The target is a WYL domain-containing protein from Enterobacterales, and the sequence used here may be just one domain of it.

Target: MLGSPSKRLEDLSLVQRDRLAYIDFRLYFFGEIGRPDLIERFGVAPAGATRDLALYREIVPHNITFDGSNKIYRIGQAFSPLF

The binder is a nanobody, with both chains numbered sequentially as shown.

Starting design: QVQLQESGGGLVQAGGSLRLSCAASGTIYRINTMGWYRQAPGKEREFVAAINSGGDTAYADSVKGRFTISRDNAKNTVYLQMNSLKPEDTAVYYCAVVAFIRGANGGYTYWGQGTQVTVSS

The predicted pose of the binder on its target:
């Protein structure tokens, strides 16, 4: 059976799911997220924030895009809430 | 381009009510989240309320229970009903819209020029 985004979440710890849920929330409500948002909210190291954003993009690549000019992630055209 | 027009601000006595409106227009492919922020003199702009495309809402703790956000998707308009107003609510209120314009590969936040709300005691 093809893996769904929700099924990908079952392999994650509760802490990882919380961080991904926050990414989903920030994109859906504010249209953007950067590493500082995760660091401020969860106290993670910058490398940890990078991994969280990369994982989110892997699970739901159409929800998020990177704006290299402003070094921030933005809501994607085909956004559909993961959580 | 995206243009935002706020209206409904003004002077009101404490305990009173105001309703803010913000209409979005321009070369918009799709609107996602609509919301309100405010900035009092000498303070940083702060989040007030947002409503996403699915109709879910979020509020700052300081306004929860007193303010209600809503949207009319047919008019691309967001509203903020402000009840039980306090002098502390005095600020310039800014409409913010996350929108996709044609040709863009991501959503961007567009801001209105702001509308003054003054709550006298």
């Amino acid at each position: 059976m093809l893996g769904s985004p929700s099924k990908r979440l079952e392999d994650l710890s509760l802490v990882q799911r919380d961080r991904l849920a926050y990414i989903d929330f920030r994109l859906y409500f504010f249209g953007e997220i950067g590493r500082p948002d995760l660091i401020e909210r969860f106290g993670v190291a910058p490398a940890g924030a990078t991994r969280d954003l990369a994982l989110y993009r892997e699970i739901v690549p159409h929800n998020i895009t990177f704006d290299g000019s402003n070094k921030i992630y933005r809501i994607g055209q085909a956004f559909s809430p993961l959580f | 381009q995206v243009q935002l027009q706020e209206s409904g601000g003004g002077l009101v006595q404490a305990g009173g009510s105001l309703r803010l409106s913000c209409a979005a227009s321009g070369t918009i492919y799709r609107i996602n989240t609509m919301g309100w922020y405010r900035q009092a003199p000498g303070k940083e702009r702060e989040f007030v309320a947002a409503i996403n495309s699915g109709g879910d809402t979020a509020y700052a703790d300081s306004v929860k229970g007193r303010f209600t956000i809503s949207r009319d998707n047919a008019k691309n308009t967001v509203y903020l009903q402000m009840n039980s107003l306090k002098p502390e609510d005095t600020a310039v209120y800014y409409c913010a819209v996350v929108a996709f314009i044609r040709g863009a590969n991501g959503g961007y936040t567009y801001w209105g020029q702001g509308t003054q709300v003054t709550v006298s005691s």

The site on the target includes a helix bearing the aromatic residues Phe25, Tyr28, Phe29 and Phe30, strands carrying Thr65, Asp67, Arg74 and Ile75, and a loop from Gly76 to Phe79. All structures and binding effects here are model predictions, and experiments might show something different. Each variant is compared with the baseline, the best design up to that point.

Changing arginine 30 to isoleucine in CDR1 is a probable wash for binding. The arginine hydrogen-bonds to the backbone of the target's Gln77, while isoleucine rests against that residue. Packing may compensate for the lost bond. The baseline keeps arginine.

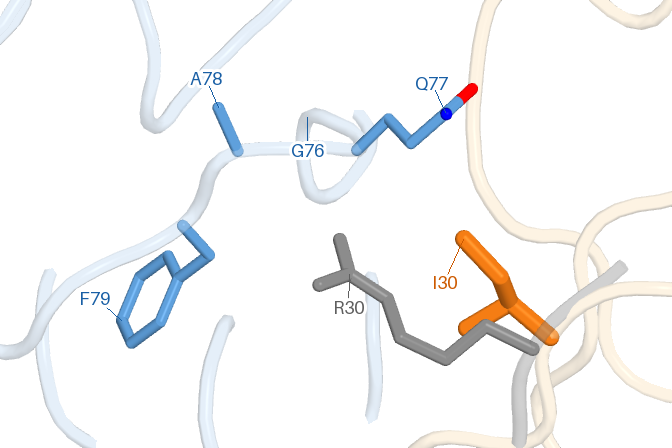
Arginine 30 to isoleucine near Gln77 and Phe79, with the old side chain gray, the new one orange and target residues blue. In every panel, a dashed line is a polar contact in that particular model; a bond that most other predictions lack is treated as absent in the text.

Alanine 50 to methionine in CDR2, with phenylalanine 100 to isoleucine in CDR3, is predicted to destabilize the complex. Originally the alanine grazes the target's Phe29, and the phenylalanine lies across its Ile75, Gly76 and Gln77. The variant has no reliable pose, so neither new contacts nor individual blame can be assigned.

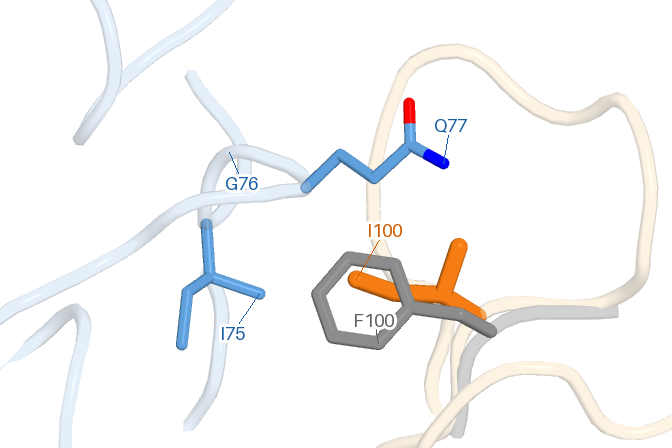
Phenylalanine 100 to isoleucine, with the target's Ile75, Gly76 and Gln77.

For alanine 58 to isoleucine in CDR2, the prediction is enhanced binding. Alanine reaches only the target's Phe29, whereas isoleucine meets Phe25, Phe29 and Phe30. The larger, branched hydrocarbon probably buries more of this oily cluster. This becomes the baseline.

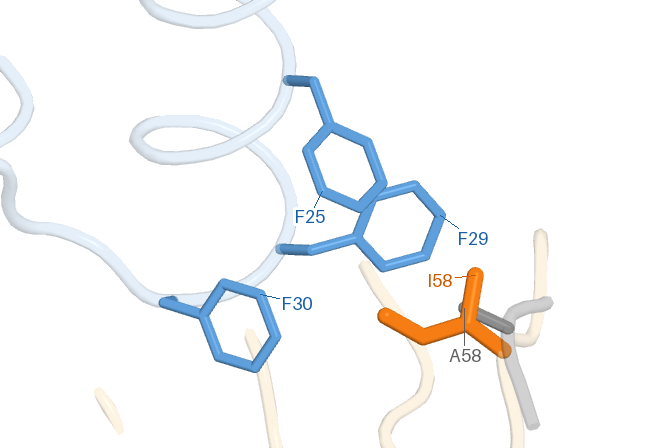
Alanine 58 to isoleucine, with the target's Phe25, Phe29 and Phe30.

Asparagine 105 to tyrosine and threonine 109 to histidine, both in CDR3, render the binder less potent in the model. Tyrosine, like asparagine, only skims the target around Thr65 and Gln77. Histidine turns glancing contacts into a hydrogen bond with the target's Phe30 backbone and packing against its Glu32. These added contacts do not explain the decline.

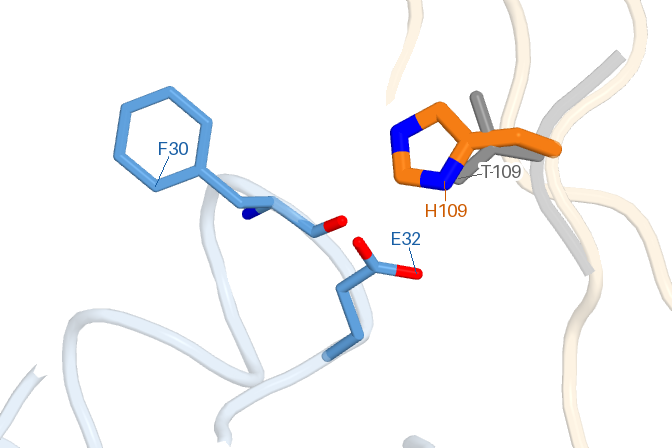
Threonine 109 to histidine, with the target's Phe30 and Glu32.

Threonine 57 to tyrosine in CDR2, with glycine 107 to methionine in CDR3, signals a possible large affinity loss. In the baseline, the threonine brushes the target's Phe29, and the glycine forms a backbone-to-backbone hydrogen bond with its Ile75. No dependable pose emerges for the variant. Such a close backbone approach may leave little room for methionine, though tyrosine could also be responsible.

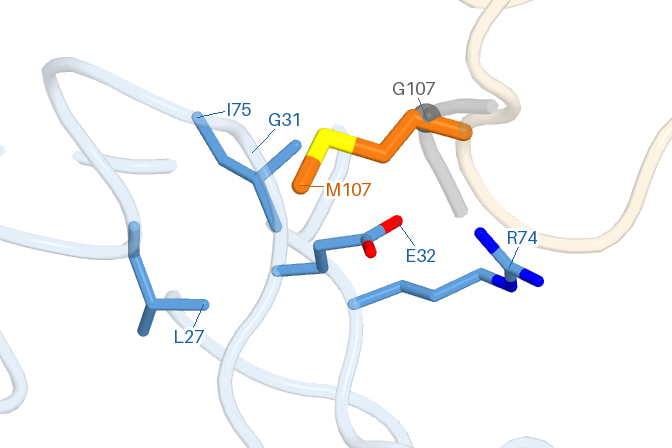
Glycine 107 to methionine, overlaid on the earlier design's pose near the target's Arg74 and Ile75.

Tyrosine 29 to lysine in CDR1, with tyrosine 108 to arginine in CDR3, probably makes little difference to binding. Lysine gives up most of tyrosine's contact with the target's Gln77. The new arginine still packs against the target's Arg74 and gains a salt bridge to Asp67, but it also brings two positive charges together. Gains and costs may cancel, and neither substitution is kept.

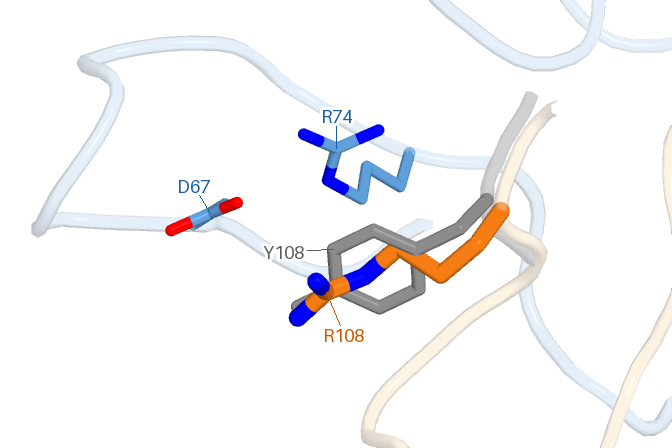
Tyrosine 108 to arginine, with the target's Asp67 and Arg74.

The computed outcome of asparagine 32 to histidine in CDR1, with aspartate 56 to arginine in CDR2, is an essentially unchanged complex. Where asparagine lightly touches the target's Tyr28 and Ile75, histidine packs against both and hydrogen-bonds to the Tyr28 backbone. Arginine extends aspartate's contact with the target's Phe29 to Tyr28. The extra contacts bring no evident benefit, so the baseline stands.

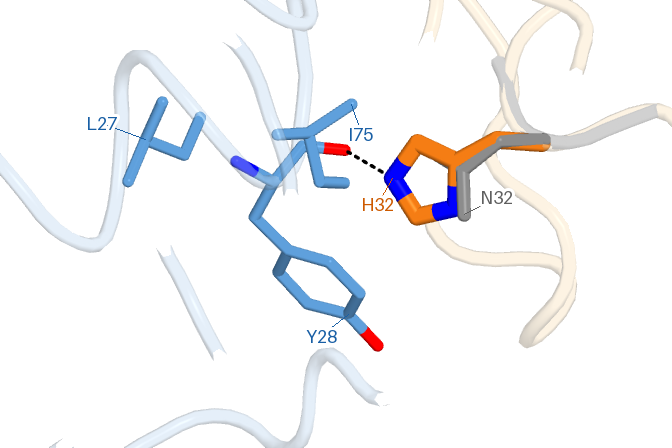
Asparagine 32 to histidine, with the target's Leu27, Tyr28 and Ile75.

Glycine 106 to serine in CDR3 draws a predicted call of little effect on binding. Glycine scarcely meets the target, while serine hydrogen-bonds to its Thr65 and leans on Arg74. The binder's Asn105 also gains a backbone bond to the target's Gln77, and its Asn32 settles against Ile75. New hydrogen bonds may only repay the cost of displacing water. Glycine stays.

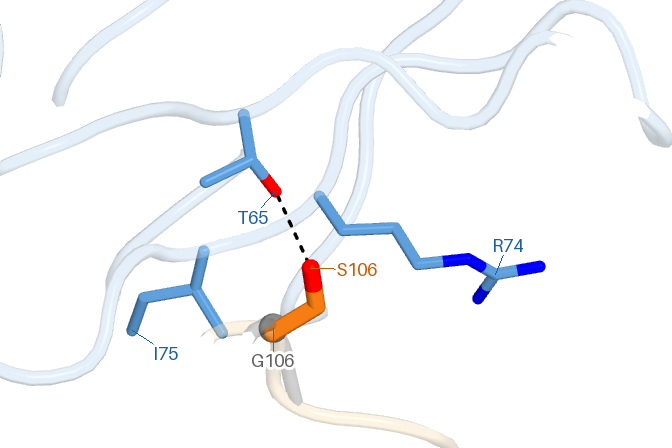
Glycine 106 to serine, with the target's Thr65, Arg74 and Ile75.

Tyrosine 108 to asparagine is expected to make the binder less potent. Both side chains pack against the target's Arg74, and asparagine adds a hydrogen bond to it. A small amide may be a poor replacement for the broad surface that a ring, or the long arginine tried earlier, can offer.

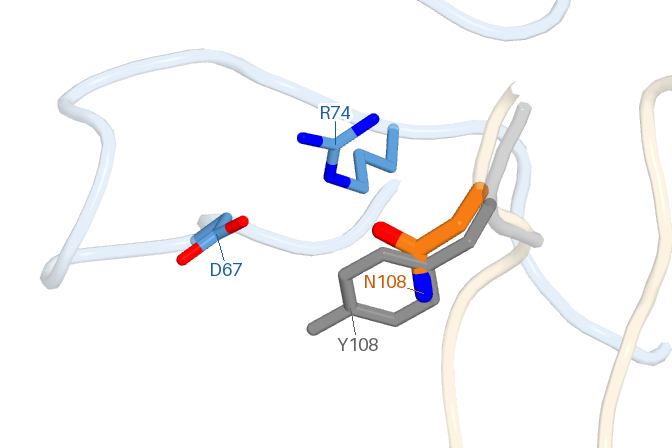
Tyrosine 108 to asparagine, with the target's Asp67 and Arg74.

Aspartate 56 to methionine raises the possibility of a steep drop in affinity. Aspartate sits against the target's Phe29, which might seem to invite a hydrophobic replacement. Yet the variant cannot be placed with confidence, and the contacts do not tell us why.

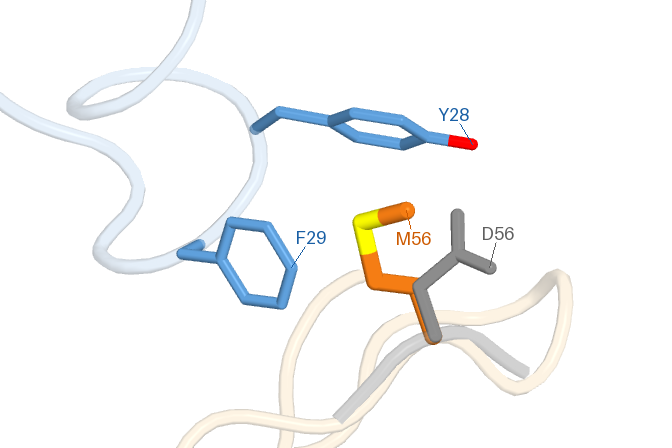
Aspartate 56 to methionine, overlaid on the earlier design's pose beside the target's Tyr28 and Phe29.

Aspartate 56 to glutamine, with asparagine 105 to valine, is a probable improvement in binding. Glutamine keeps the contact with the target's Phe29 while dropping the charge. Valine lightly touches the target's Ile75 and Gly76 as well as Thr65 and Gln77, and the binder's Asn32 now packs on Ile75. Both substitutions may make these surfaces easier to bury, but their contributions cannot be separated. The pair enters the baseline.

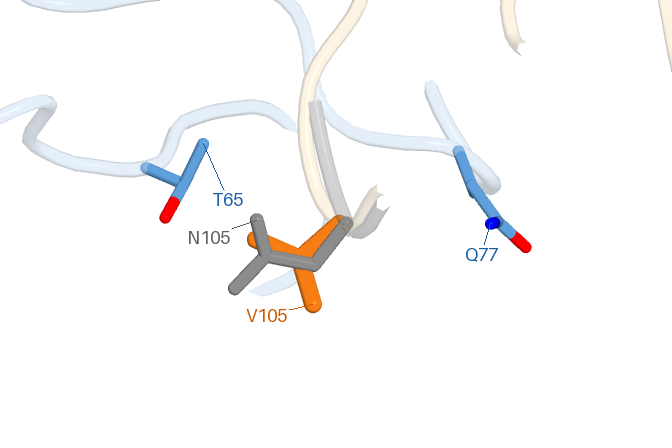
Asparagine 105 to valine, with the target's Thr65 and Gln77.

Isoleucine 58 to tryptophan strongly destabilizes the modelled complex. Tryptophan contacts the target's Tyr28 and Phe29, abandoning the Phe25 and Phe30 that isoleucine reaches. The surroundings shift too: the binder's Tyr37 replaces its Phe47 against the target's Phe30, and its Asn32 loses its packing on Ile75. The double ring appears too bulky to preserve the fit.

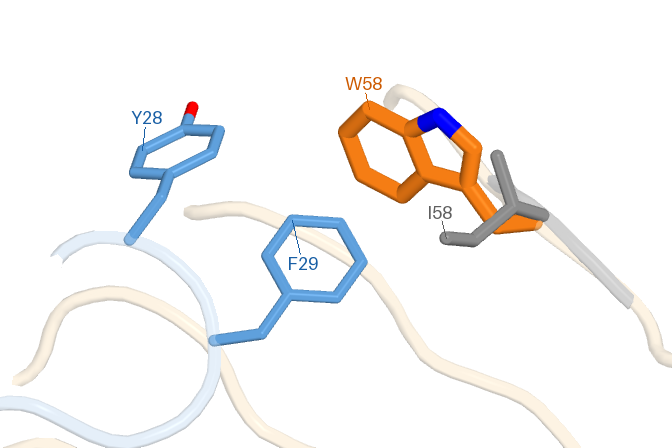
Isoleucine 58 to tryptophan beside the target's Tyr28 and Phe29, with the old binder overlaid on the new pose.

With alanine 50 to isoleucine and valine 98 to tyrosine in CDR3, the forecast is sharply reduced binding. The baseline alanine is just within reach of the target's Phe29, and the valine lies against its Gly31. The variant yields no trustworthy pose. Crowding is plausible, since both side chains grow, but either could be the cause.

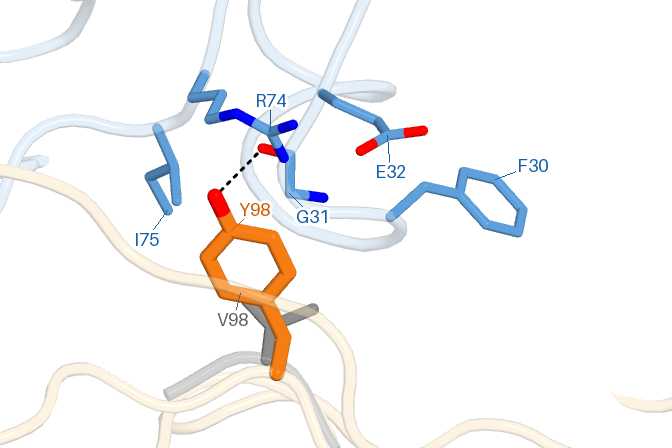
Valine 98 to tyrosine, with the target's Phe30, Gly31, Glu32, Arg74 and Ile75.

Threonine 57 to isoleucine leaves the binder's predicted potency about where it was. Either side chain makes only slight contact with the target's Phe29, so added hydrophobicity probably has little to work with. The binder's Asn32 and Thr33 gain hydrogen bonds to the target's helix backbone without a clear payoff. Threonine remains.

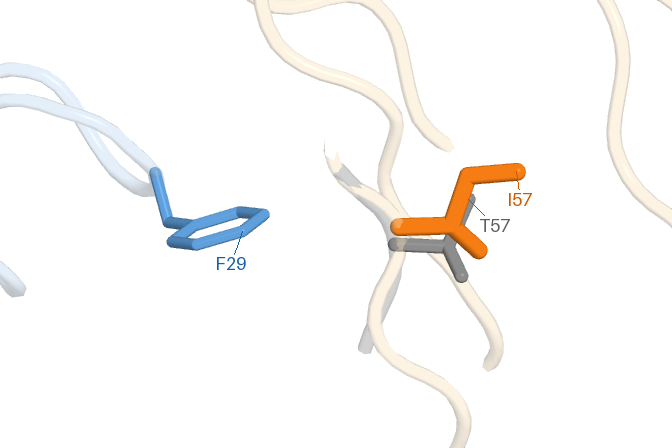
Threonine 57 to isoleucine, with the target's Phe29.

Phenylalanine 100 to glutamate registers as possibly neutral for affinity. Glutamate holds on to the target's Gln77 but loses Ile75 and Gly76. The binder's Thr33 moves its backbone-directed hydrogen bond from the target's Tyr28 to Phe29, and its Tyr108 loses a bond to Asp67. The contacts do not explain this tolerance, and the baseline retains phenylalanine.

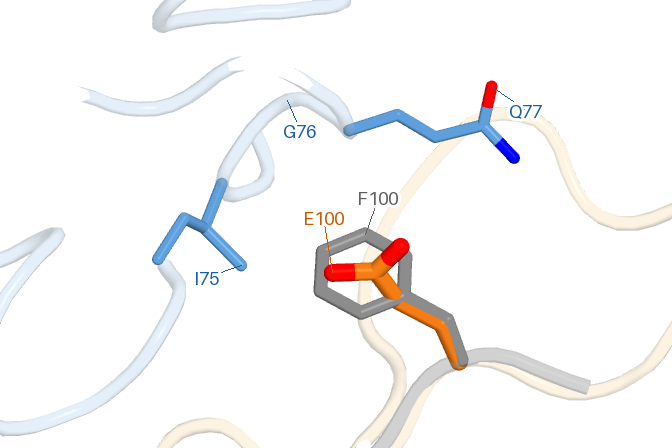
Phenylalanine 100 to glutamate, with the target's Ile75, Gly76 and Gln77.

Arginine 30 to serine, with glutamine 56 to valine, probably impairs binding. Serine loses arginine's bond to the target's Gln77 backbone and, unlike the earlier isoleucine, offers no lasting contact in return. Valine still meets the target's Phe29, but the binder's Gly54 loses its hydrogen bond to Tyr28 and its Asn32 loses packing on Ile75. Either substitution could account for the result.

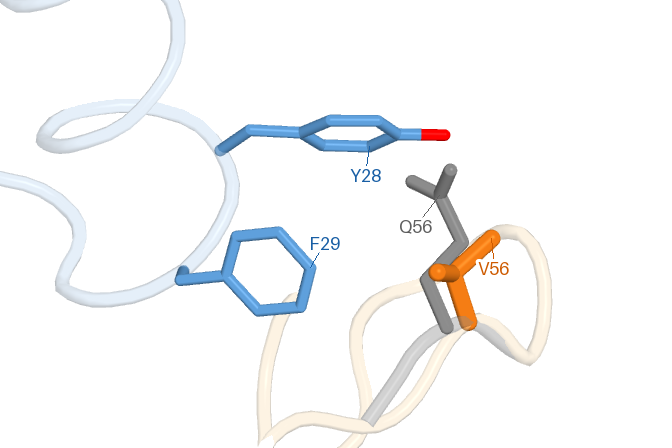
Glutamine 56 to valine, with the target's Tyr28 and Phe29.

Asparagine 52 to serine and serine 53 to glutamate, both in CDR2, give a less stable computed complex. The new serine preserves packing on the target's Tyr28 and Phe29 and hydrogen-bonds to Tyr28, as the binder's Gln56 now does too. Glutamate loses position 53's faint touch on Tyr28. Again the binder's Gly54 bond and Asn32 packing disappear, which may outweigh the new bonds.

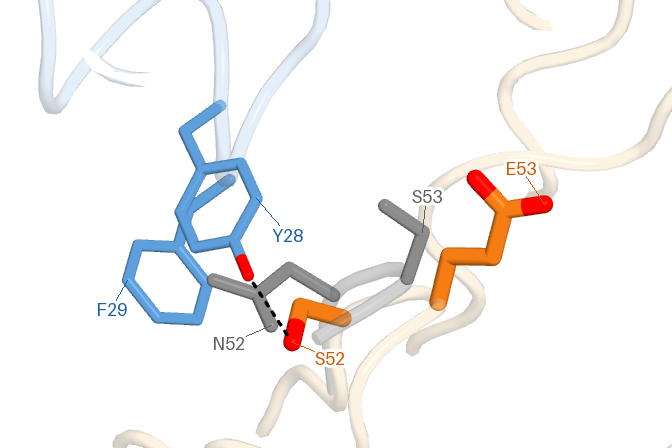
Asparagine 52 to serine and serine 53 to glutamate, with the target's Tyr28 and Phe29.

The prediction for phenylalanine 100 to alanine, with glycine 106 to asparagine, is reduced binding. Asparagine gains a bond to the target's Thr65 and packing on Arg74, much as serine did. Alanine keeps none of phenylalanine's contacts, whereas the tolerated glutamate still reached the target's Gln77. Losing that reach may matter, though alanine is not tested alone.

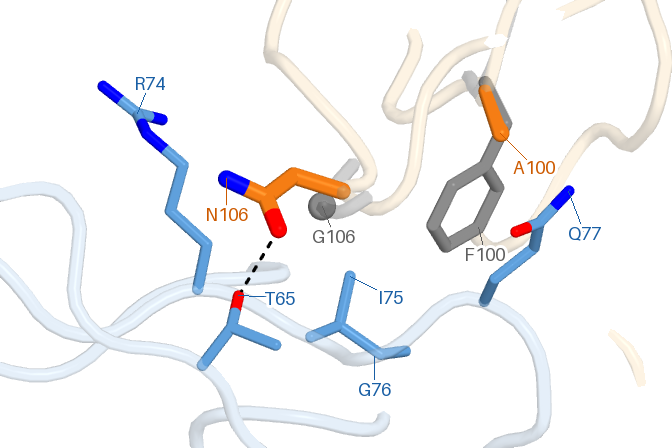
Glycine 106 to asparagine and phenylalanine 100 to alanine, with the target's Thr65 and Arg74 through Gln77.

Asparagine 32 to isoleucine renders the binder more potent in the model. Asparagine packs on the target's Ile75, while isoleucine spans Ile75 and Tyr28, a largely nonpolar gap that likely suits a hydrocarbon better than an amide. The binder also gains hydrogen bonds from Arg30 to the target's Phe79 backbone and from Ser53 to Tyr28, plus packing of Ala50 on Phe29. Its Gln56 contact with Phe29 and Tyr108 bond to Asp67 are lost. This becomes the baseline.

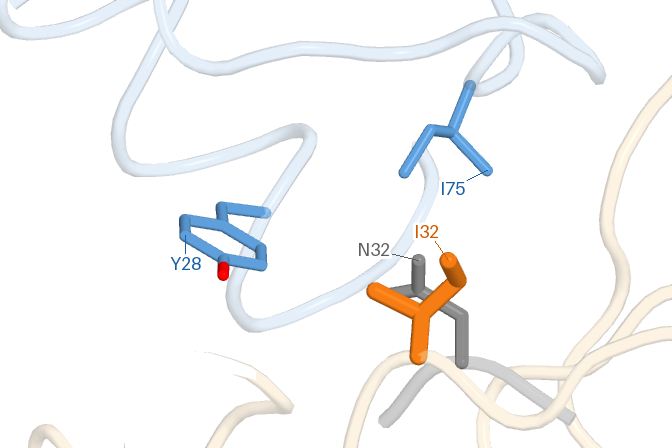
Asparagine 32 to isoleucine, with the target's Tyr28 and Ile75.

That variant is the best overall, with a confidently modelled interface and predicted binding far better than at the start. It carries asparagine 32 to isoleucine, aspartate 56 to glutamine, alanine 58 to isoleucine and asparagine 105 to valine.

Final design: QVQLQESGGGLVQAGGSLRLSCAASGTIYRIITMGWYRQAPGKEREFVAAINSGGQTIYADSVKGRFTISRDNAKNTVYLQMNSLKPEDTAVYYCAVVAFIRGAVGGYTYWGQGTQVTVSS

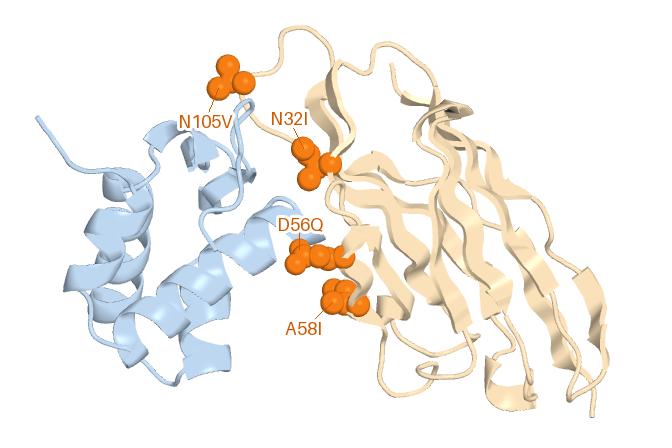
The final complex, with the target pale blue, the binder pale orange and side chains that differ from the start as orange spheres.

Against this target, the predictions favor medium-sized hydrophobic side chains at two binder positions: isoleucine 58 against the target's Phe25, Phe29 and Phe30, and isoleucine 32 between its Tyr28 and Ile75. Around them, the binder's Thr33, Phe47, Asn52, Ser53 and Gly54 hold the helix, while Val105 and Gly107 make backbone bonds to the target's Gln77 and Ile75. Binder positions 30 and 100 appear to need enough length to reach Gln77, and position 108 a large side chain against Arg74. Glutamine 56 and valine 105 are favored as a pair.

The predictions argue against tryptophan at binder position 58, methionine at 56 and asparagine at 108. Enlarging Ala50, Val98 or Gly107 also looks risky, though that evidence comes only from paired substitutions. Extra hydrogen bonds repeatedly fail to improve predicted binding by themselves, and the clearest gains come from well-fitted nonpolar packing on the target's aromatic helix.